User: The target is an antibiotic biosynthesis monooxygenase from Actinomycetota, and the binder is a 124-residue nanobody.

Target sequence: MIMRVWRGWTRPEDAADYERYMEEMALPAYGNVEGNLAVYMARRDDGDRVEFAMFTVWDSIEAIERFAGPDYERAVFFPEDERFLVDKELTVSHYEIYGSR

Starting nanobody: EVQLVESGGGLVQPGGSLRLSCAASGRLDGLTWVGWYRQAPGKGRELVAGILVANGFTGYADSVKGRFTISRDNAKNTLYLQMNSLRPEDTAVYYCAFMFFEDDEDRLDLYTYWGQGTLVTVSS

Computed backbone of the complex, before any changes:
Amino acid sequence: MIMRVWRGWTRPEDAADYERYMEEMALPAYGNVEGNLAVYMARRDDGDRVEFAMFTVWDSIEAIERFAGPDYERAVFFPEDERFLVDKELTVSHYEIYGSR
Amino acid sequence: EVQLVESGGGLVQPGGSLRLSCAASGRLDGLTWVGWYRQAPGKGRELVAGILVANGFTGYADSVKGRFTISRDNAKNTLYLQMNSLRPEDTAVYYCAFMFFEDDEDRLDLYTYWGQGTLVTVSS
């Protein structure tokens, strides 16, 4: 199993709207992909910004490619991301999951 | 460089239909998202519909769900918007947008290219 991690940052005043946008637009995009096992959308305060993280679990790299394409280390962005994000990761991290509870 | 040309706008009565086209030319390497936006007089630009290129997922604004359909012909590099059951509040300039990853000397960038727009007027 593979965990894919993306991070982005908003201004505090935009955070609530971005949460809703992610739930309405981004979350359904994962639900249509065979081999996506879980999606966790998380946030934390980061000084003058709010950090958002997408932690997603996949059964294989091939499953990730069905979501992100053959250049799967690139982030996937949705239309309103440019309006909300003051900073963002353009490439994403992938971890082999070696344990869970 | 990518050039986008919209067509298919015009004047139509309420309840009518229009089909917008956006023909893309140039290099399309790195294309990640395609979509339609609209801007009504005195308002900001808003998303109408989009397609995630990697897997074909489509998203729609609530105001157009069930009435508009986005589609893409990859062989012709053309994006379409079928607009049915048009209402006066759909009156706007409609823009297509193509979002790309561009790789420039080990620096990855994300850019969006916009068409010039096509006017849709829905009026009695």

Where does the nanobody sit?

Advisor: It covers a target loop running from R74 to E80, along with nearby helix residues and L90. Numbering is sequential along each chain, with no antibody scheme. From CDR3, the binder's F101 lies against target R74, A75, F77 and L90, while L108 and L110 touch parts of the same patch and T112 hydrogen-bonds to target E82. From CDR2, L52 meets target V76 and F78, A54 meets A68, and F57 meets P28 and A29. The binder's W33, Y37 and L47 gather around target P79.

All structures and binding changes here are computed from modelled interfaces, and none is measured. Each round is compared with the parent sequence, the best design up to that point.

User: The first round is G30→V/F57→L. The binder's G30, in CDR1, only grazes target R74, while F57 rests on the helix at P28 and A29. What happens?

Advisor: The pair is predicted to bind more weakly, so the parent sequence stays. V30 still only grazes R74, and L57 keeps A29 but loses P28. Reduced coverage of the helix is a plausible cause, though the two mutations cannot be separated.

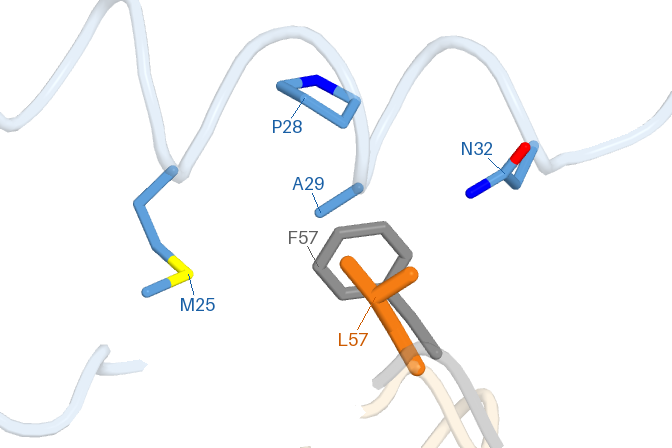
F57→L beside target M25, P28, A29 and N32, with the old side chain in gray, the new one in orange and target residues in blue. These views use one predicted model apiece and draw its polar contacts as dashes; the discussion ignores those that don't recur across predictions.

User: What about F57→A alone, replacing the ring that touches target P28 and A29 with a methyl group?

Advisor: Predicted affinity falls, and the mutation is dropped. A57 makes no lasting contact with the target. This suggests the ring contributes by burying the nonpolar faces of that proline and alanine.

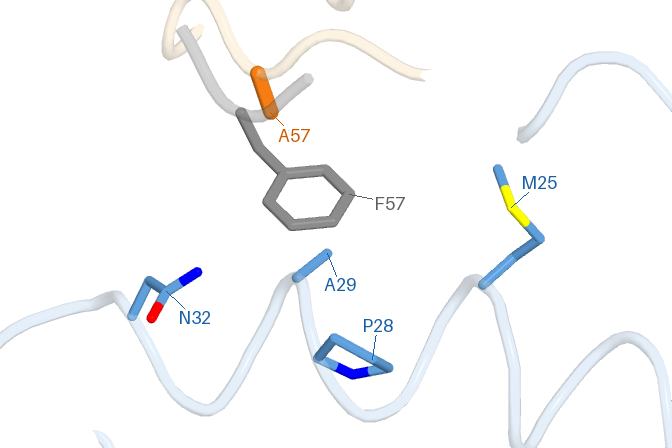
F57→A with target M25, P28, A29 and N32.

User: Next is D109→E in CDR3, where the aspartate just brushes target L90.

Advisor: Predicted binding is essentially unchanged, and D109 stays. Glutamate brushes L90 just as lightly. It carries the same charge, and its extra length apparently finds no new partner.

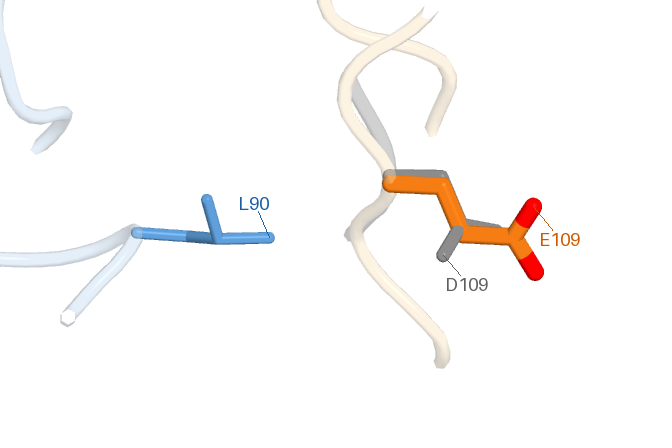
D109→E near target L90.

User: And the same swap elsewhere in CDR3, D103→E? That aspartate has only a faint contact with target R74.

Advisor: It ranks level with the parent sequence and is not kept. E103 does form a salt bridge with R74. An exposed charge pair may gain little, because both partners already interact well with water.

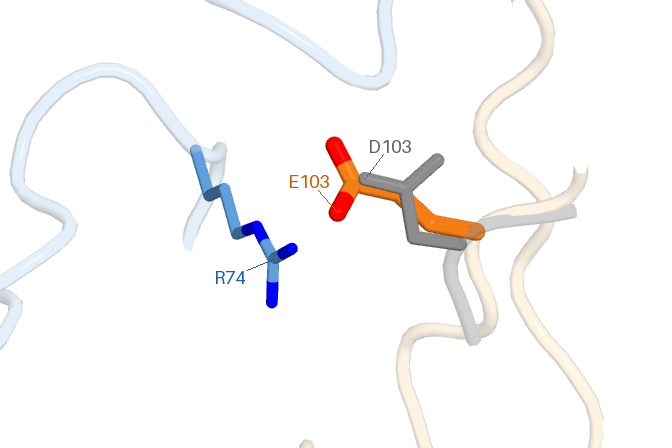
D103→E near target R74.

User: The binder's L108 lies against target R74 and L90. How does L108→V fare?

Advisor: It is predicted to weaken binding, so leucine stays. Valine holds on to L90 but no longer reaches R74. Elsewhere, binder Y37 gains a hydrogen bond to target E80, N55 meets target F67, and M99 meets target F77. These evidently do not compensate, perhaps because leucine's reach toward the arginine matters more.

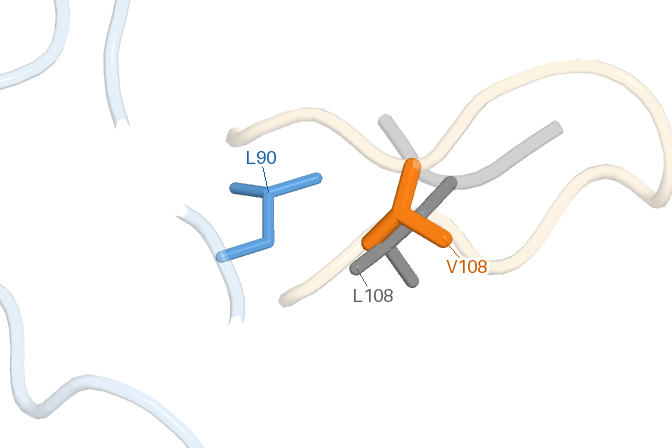
L108→V near target L90, with the old binder laid onto the new pose.

User: Now N55→S in CDR2. The asparagine sits at the fringe of target V33, R66 and F67.

Advisor: This one is predicted to bind more tightly, and it becomes the parent sequence. Serine has the same light contacts, so they do not explain the gain. A smaller polar side chain may simply fit this edge more easily.

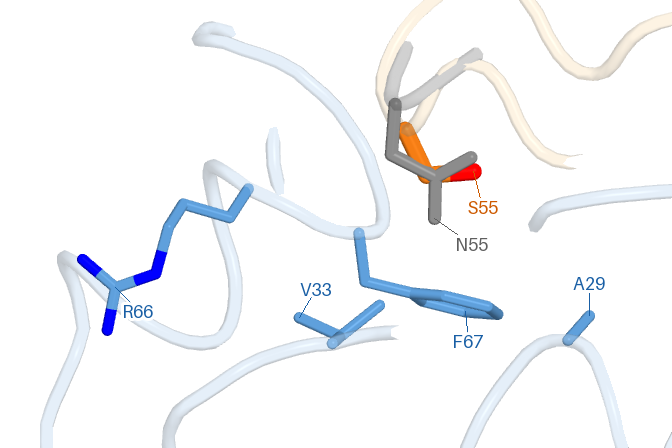
N55→S among target A29, V33, R66 and F67.

User: In CDR3, L110 rests on the ring of target F77. What does L110→S do?

Advisor: Predicted affinity falls sharply, and the mutation is discarded. The complex can no longer be modelled with confidence, so there are no new contacts to trust. A small polar side chain probably leaves F77 without its hydrophobic partner.

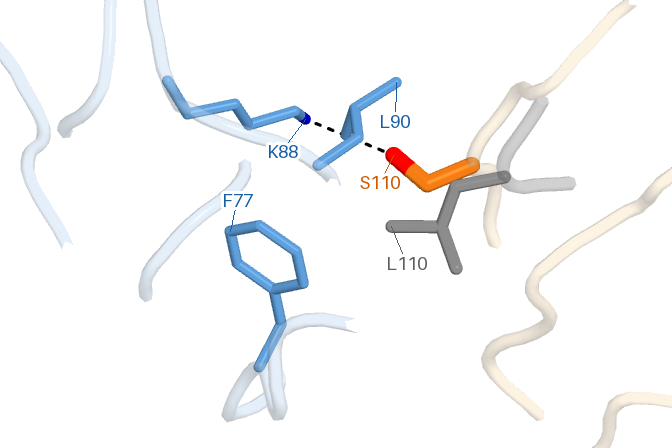
L110→S with target F77, K88 and L90.

User: And L110→F, offering target F77 an aromatic ring in place of that leucine?

Advisor: That also ranks far lower, and L110 remains. Phenylalanine keeps F77 and extends to target D81, E82 and K88. Binder D103 comes against target R74, while L108 loses it. The likely trouble is a bulky nonpolar ring pressing into charged residues and disturbing its CDR3 neighbours.

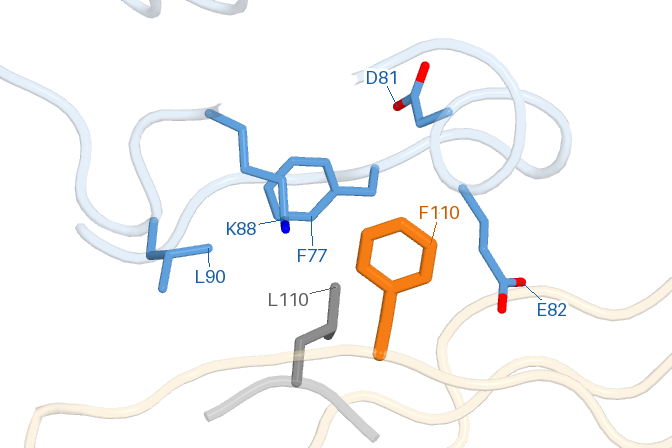
L110→F with target F77, D81, E82, K88 and L90.

User: L108→V comes up again, now on the parent sequence carrying S55. The leucine's partners are target R74 and L90.

Advisor: Once more it is predicted to bind worse and is set aside. Valine again touches only L90. Binder M99 gains target F77 and D109 forms a salt bridge with target K88, but L52 loses target V76 and F101 loses target A75. The loss of R74 is common to both backgrounds, which supports the idea that this position needs leucine's length.

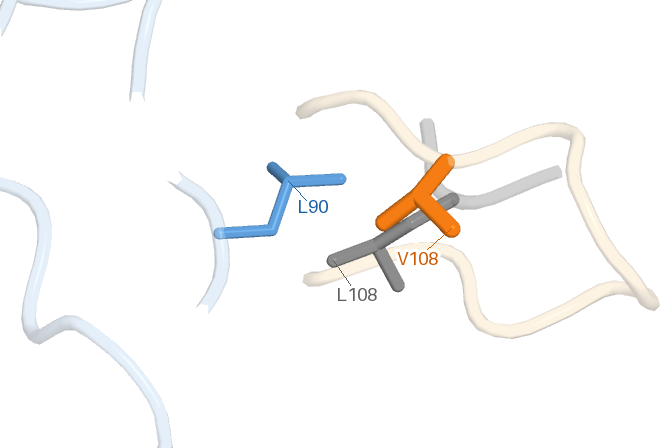
L108→V beside target L90, with the old binder superposed on the new pose.

User: What about F57→K/G59→E in CDR2? F57 now contacts target P28, A29 and N32, and G59 lies just within reach of target M25.

Advisor: The pair is predicted to bind much more weakly and is not carried forward. No reliable placement of the nanobody emerges. Putting charges against a largely nonpolar helix face is probably costly, but losing the ring or the glycine could also be responsible.

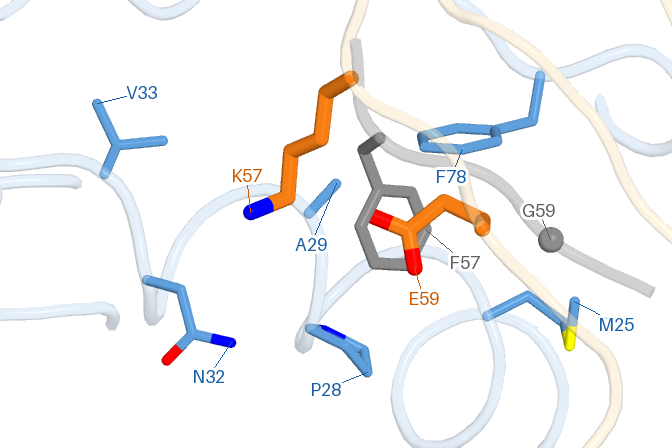
F57→K/G59→E with target M25, P28, A29, N32, V33 and F78.

User: Back at the leucine that contacts target F77, how does L110→Q compare?

Advisor: It ranks lower, though less severely than serine or phenylalanine, so leucine stays. Glutamine still touches F77 and adds hydrogen bonds to target E82 and K88, while binder A54 loses target A68. Taken together, the three substitutions suggest that this spot suits a medium-sized hydrophobic side chain, and that added hydrogen bonds do not replace that fit.

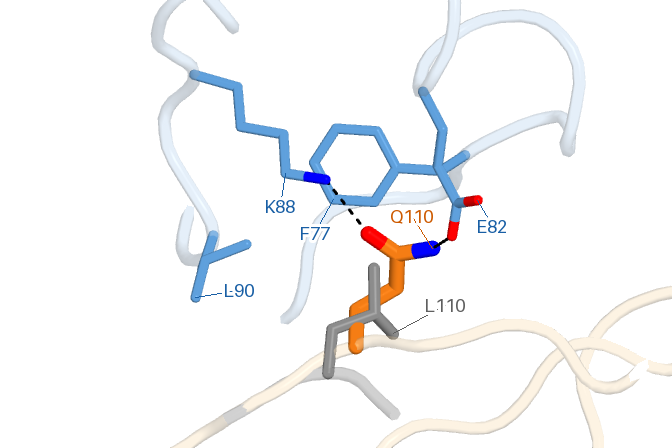
L110→Q with target F77, E82, K88 and L90.

User: Next is T32→N in CDR1. This threonine has no consistent contact with the target.

Advisor: The mutation is predicted to strengthen binding, and it joins S55 in the parent sequence. The binder's new N32 hydrogen-bonds to the backbone of target F77. Its amide reaches farther than threonine's hydroxyl, which probably lets it satisfy a polar group on the target loop.

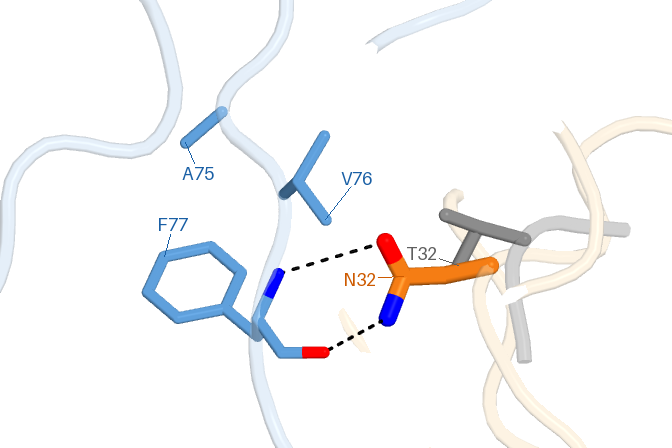
T32→N beside target A75, V76 and F77.

User: Its neighbour W33 leans on target P79. What comes of W33→Y?

Advisor: Predicted affinity holds steady, and the parent sequence is unchanged. Tyrosine leans on P79 as well, so the smaller ring seems able to do the same job.

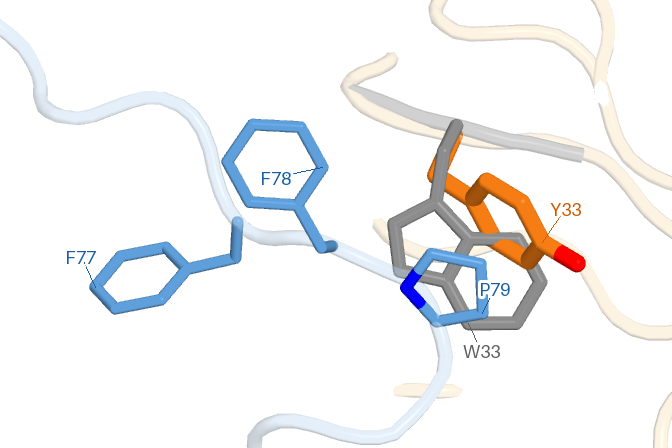
W33→Y with target F77, F78 and P79.

User: And F57→Y, adding a hydroxyl to the ring that covers target P28, A29 and N32?

Advisor: There is no appreciable change in predicted binding, so F57 stays. Tyrosine covers the same residues, and binder M99 picks up a contact with target E82. The ring appears to be the useful part, with the hydroxyl merely tolerated.

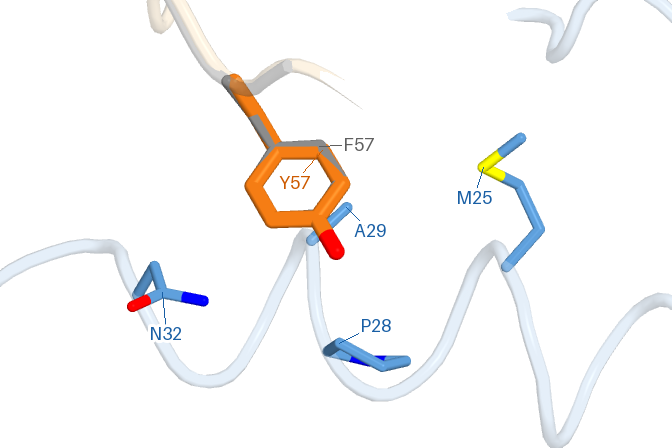
F57→Y with target M25, P28, A29 and N32.

User: Now W33→S/M99→L. The tryptophan contacts target P79, and M99, in CDR3, skims target F77.

Advisor: The pair ranks alongside the parent sequence and is not adopted. S33 hydrogen-bonds to the backbone of target F77, and L99 lies against F77 and P79. Binder Y37 gains P79 and a hydrogen bond to the backbone of target E80, F57 reaches target F78, and L47 loses P79. The new contacts may offset the missing tryptophan, although each mutation's share is unknown.

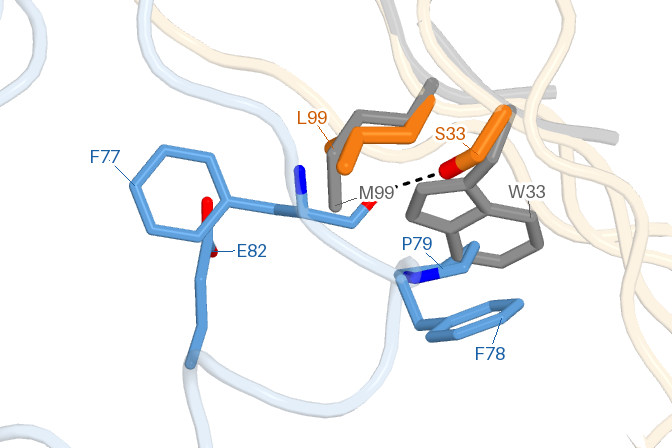
W33→S/M99→L with target F77, F78, P79 and E82.

User: What about L52→I/F57→W? L52 sits against target V76 and F78, and F57 against target P28, A29 and N32.

Advisor: Together they are predicted to bind worse, so neither is kept. Isoleucine retains both partners, and tryptophan adds target M25 to the helix contacts. Binder D62 also ends up near target E24, a pairing of like charges. That repulsion, the larger ring or isoleucine's different branching could each contribute.

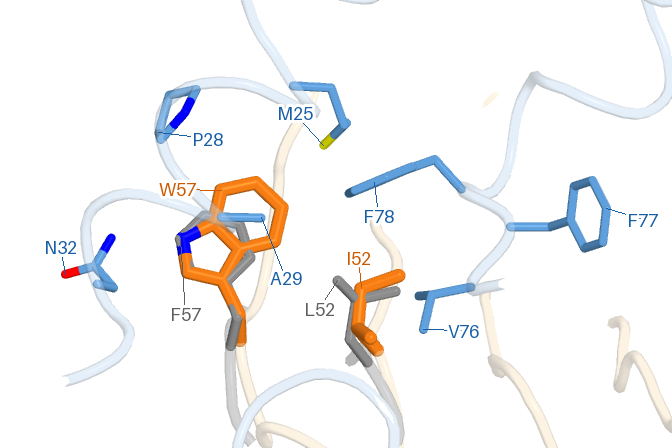
L52→I/F57→W with target M25, P28, A29, N32, V76, F77 and F78.

User: Then W33→S/D109→S, changing the tryptophan on target P79 and the aspartate that brushes target L90?

Advisor: Predicted affinity rises, and this becomes the parent sequence. S33 only grazes target F77, and S109 still just brushes L90. The gains appear elsewhere: binder N32 settles against F77, the L47 backbone hydrogen-bonds to target E80, and F57 reaches target M25. Removing bulk may let the loop sit closer, and removing a negative charge may suit a site containing several acidic residues. Neither mutation appears alone, so neither can take the credit.

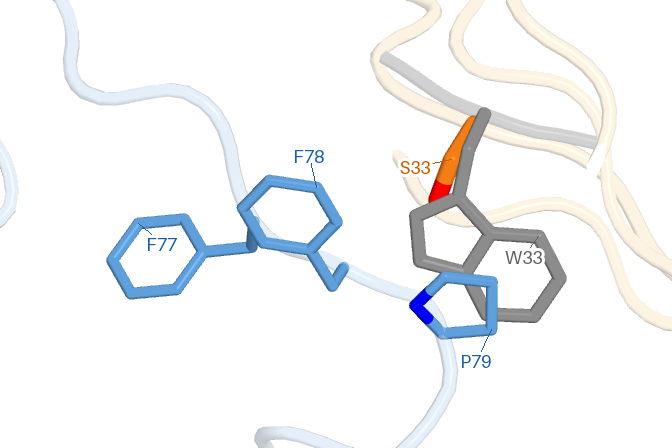
W33→S with target F77, F78 and P79.

User: Which design is best overall?

Advisor: The one carrying T32→N/W33→S/N55→S/D109→S. It is predicted to bind far more tightly than the starting nanobody, and its interface is modelled with confidence.

Final sequence: EVQLVESGGGLVQPGGSLRLSCAASGRLDGLNSVGWYRQAPGKGRELVAGILVASGFTGYADSVKGRFTISRDNAKNTLYLQMNSLRPEDTAVYYCAFMFFEDDEDRLSLYTYWGQGTLVTVSS

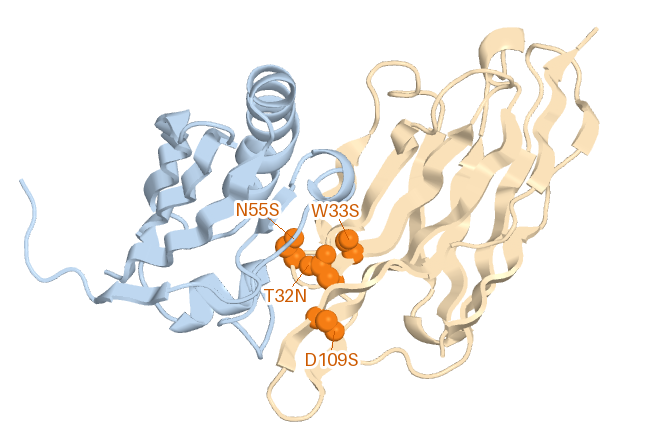
The whole final complex, with the target in pale blue, the binder in pale orange and side chains that differ from the start as orange spheres.

User: So what does this target want from a binder?

Advisor: The predictions favor hydrophobic cover for target F77, L90 and the stem of R74, supplied by the binder's F101, L108 and L110. Leucine is preferred over every alternative tried at 108 and 110. On the helix at target M25, P28 and A29, they favor phenylalanine or tyrosine at binder position 57.

Around those patches, they favor asparagine at binder position 32 to bond with the target F77 backbone, serine at 55, and serines at 33 and 109 as a pair. The final model also has binder L52 on target V76 and F78, A54 on A68, Y37 and L47 at P79 and E80, D103 paired with R74, and T112 bonded to E82, though their individual contributions are not isolated.

The changes to avoid are shortening binder L108, making 110 polar or aromatic, and removing the ring at 57. Charges at 57 and 59 together are disfavored, as is tryptophan at 57 with isoleucine at 52. An extra salt bridge or hydrogen bond does not by itself raise predicted affinity, especially when it comes at the cost of hydrophobic fit.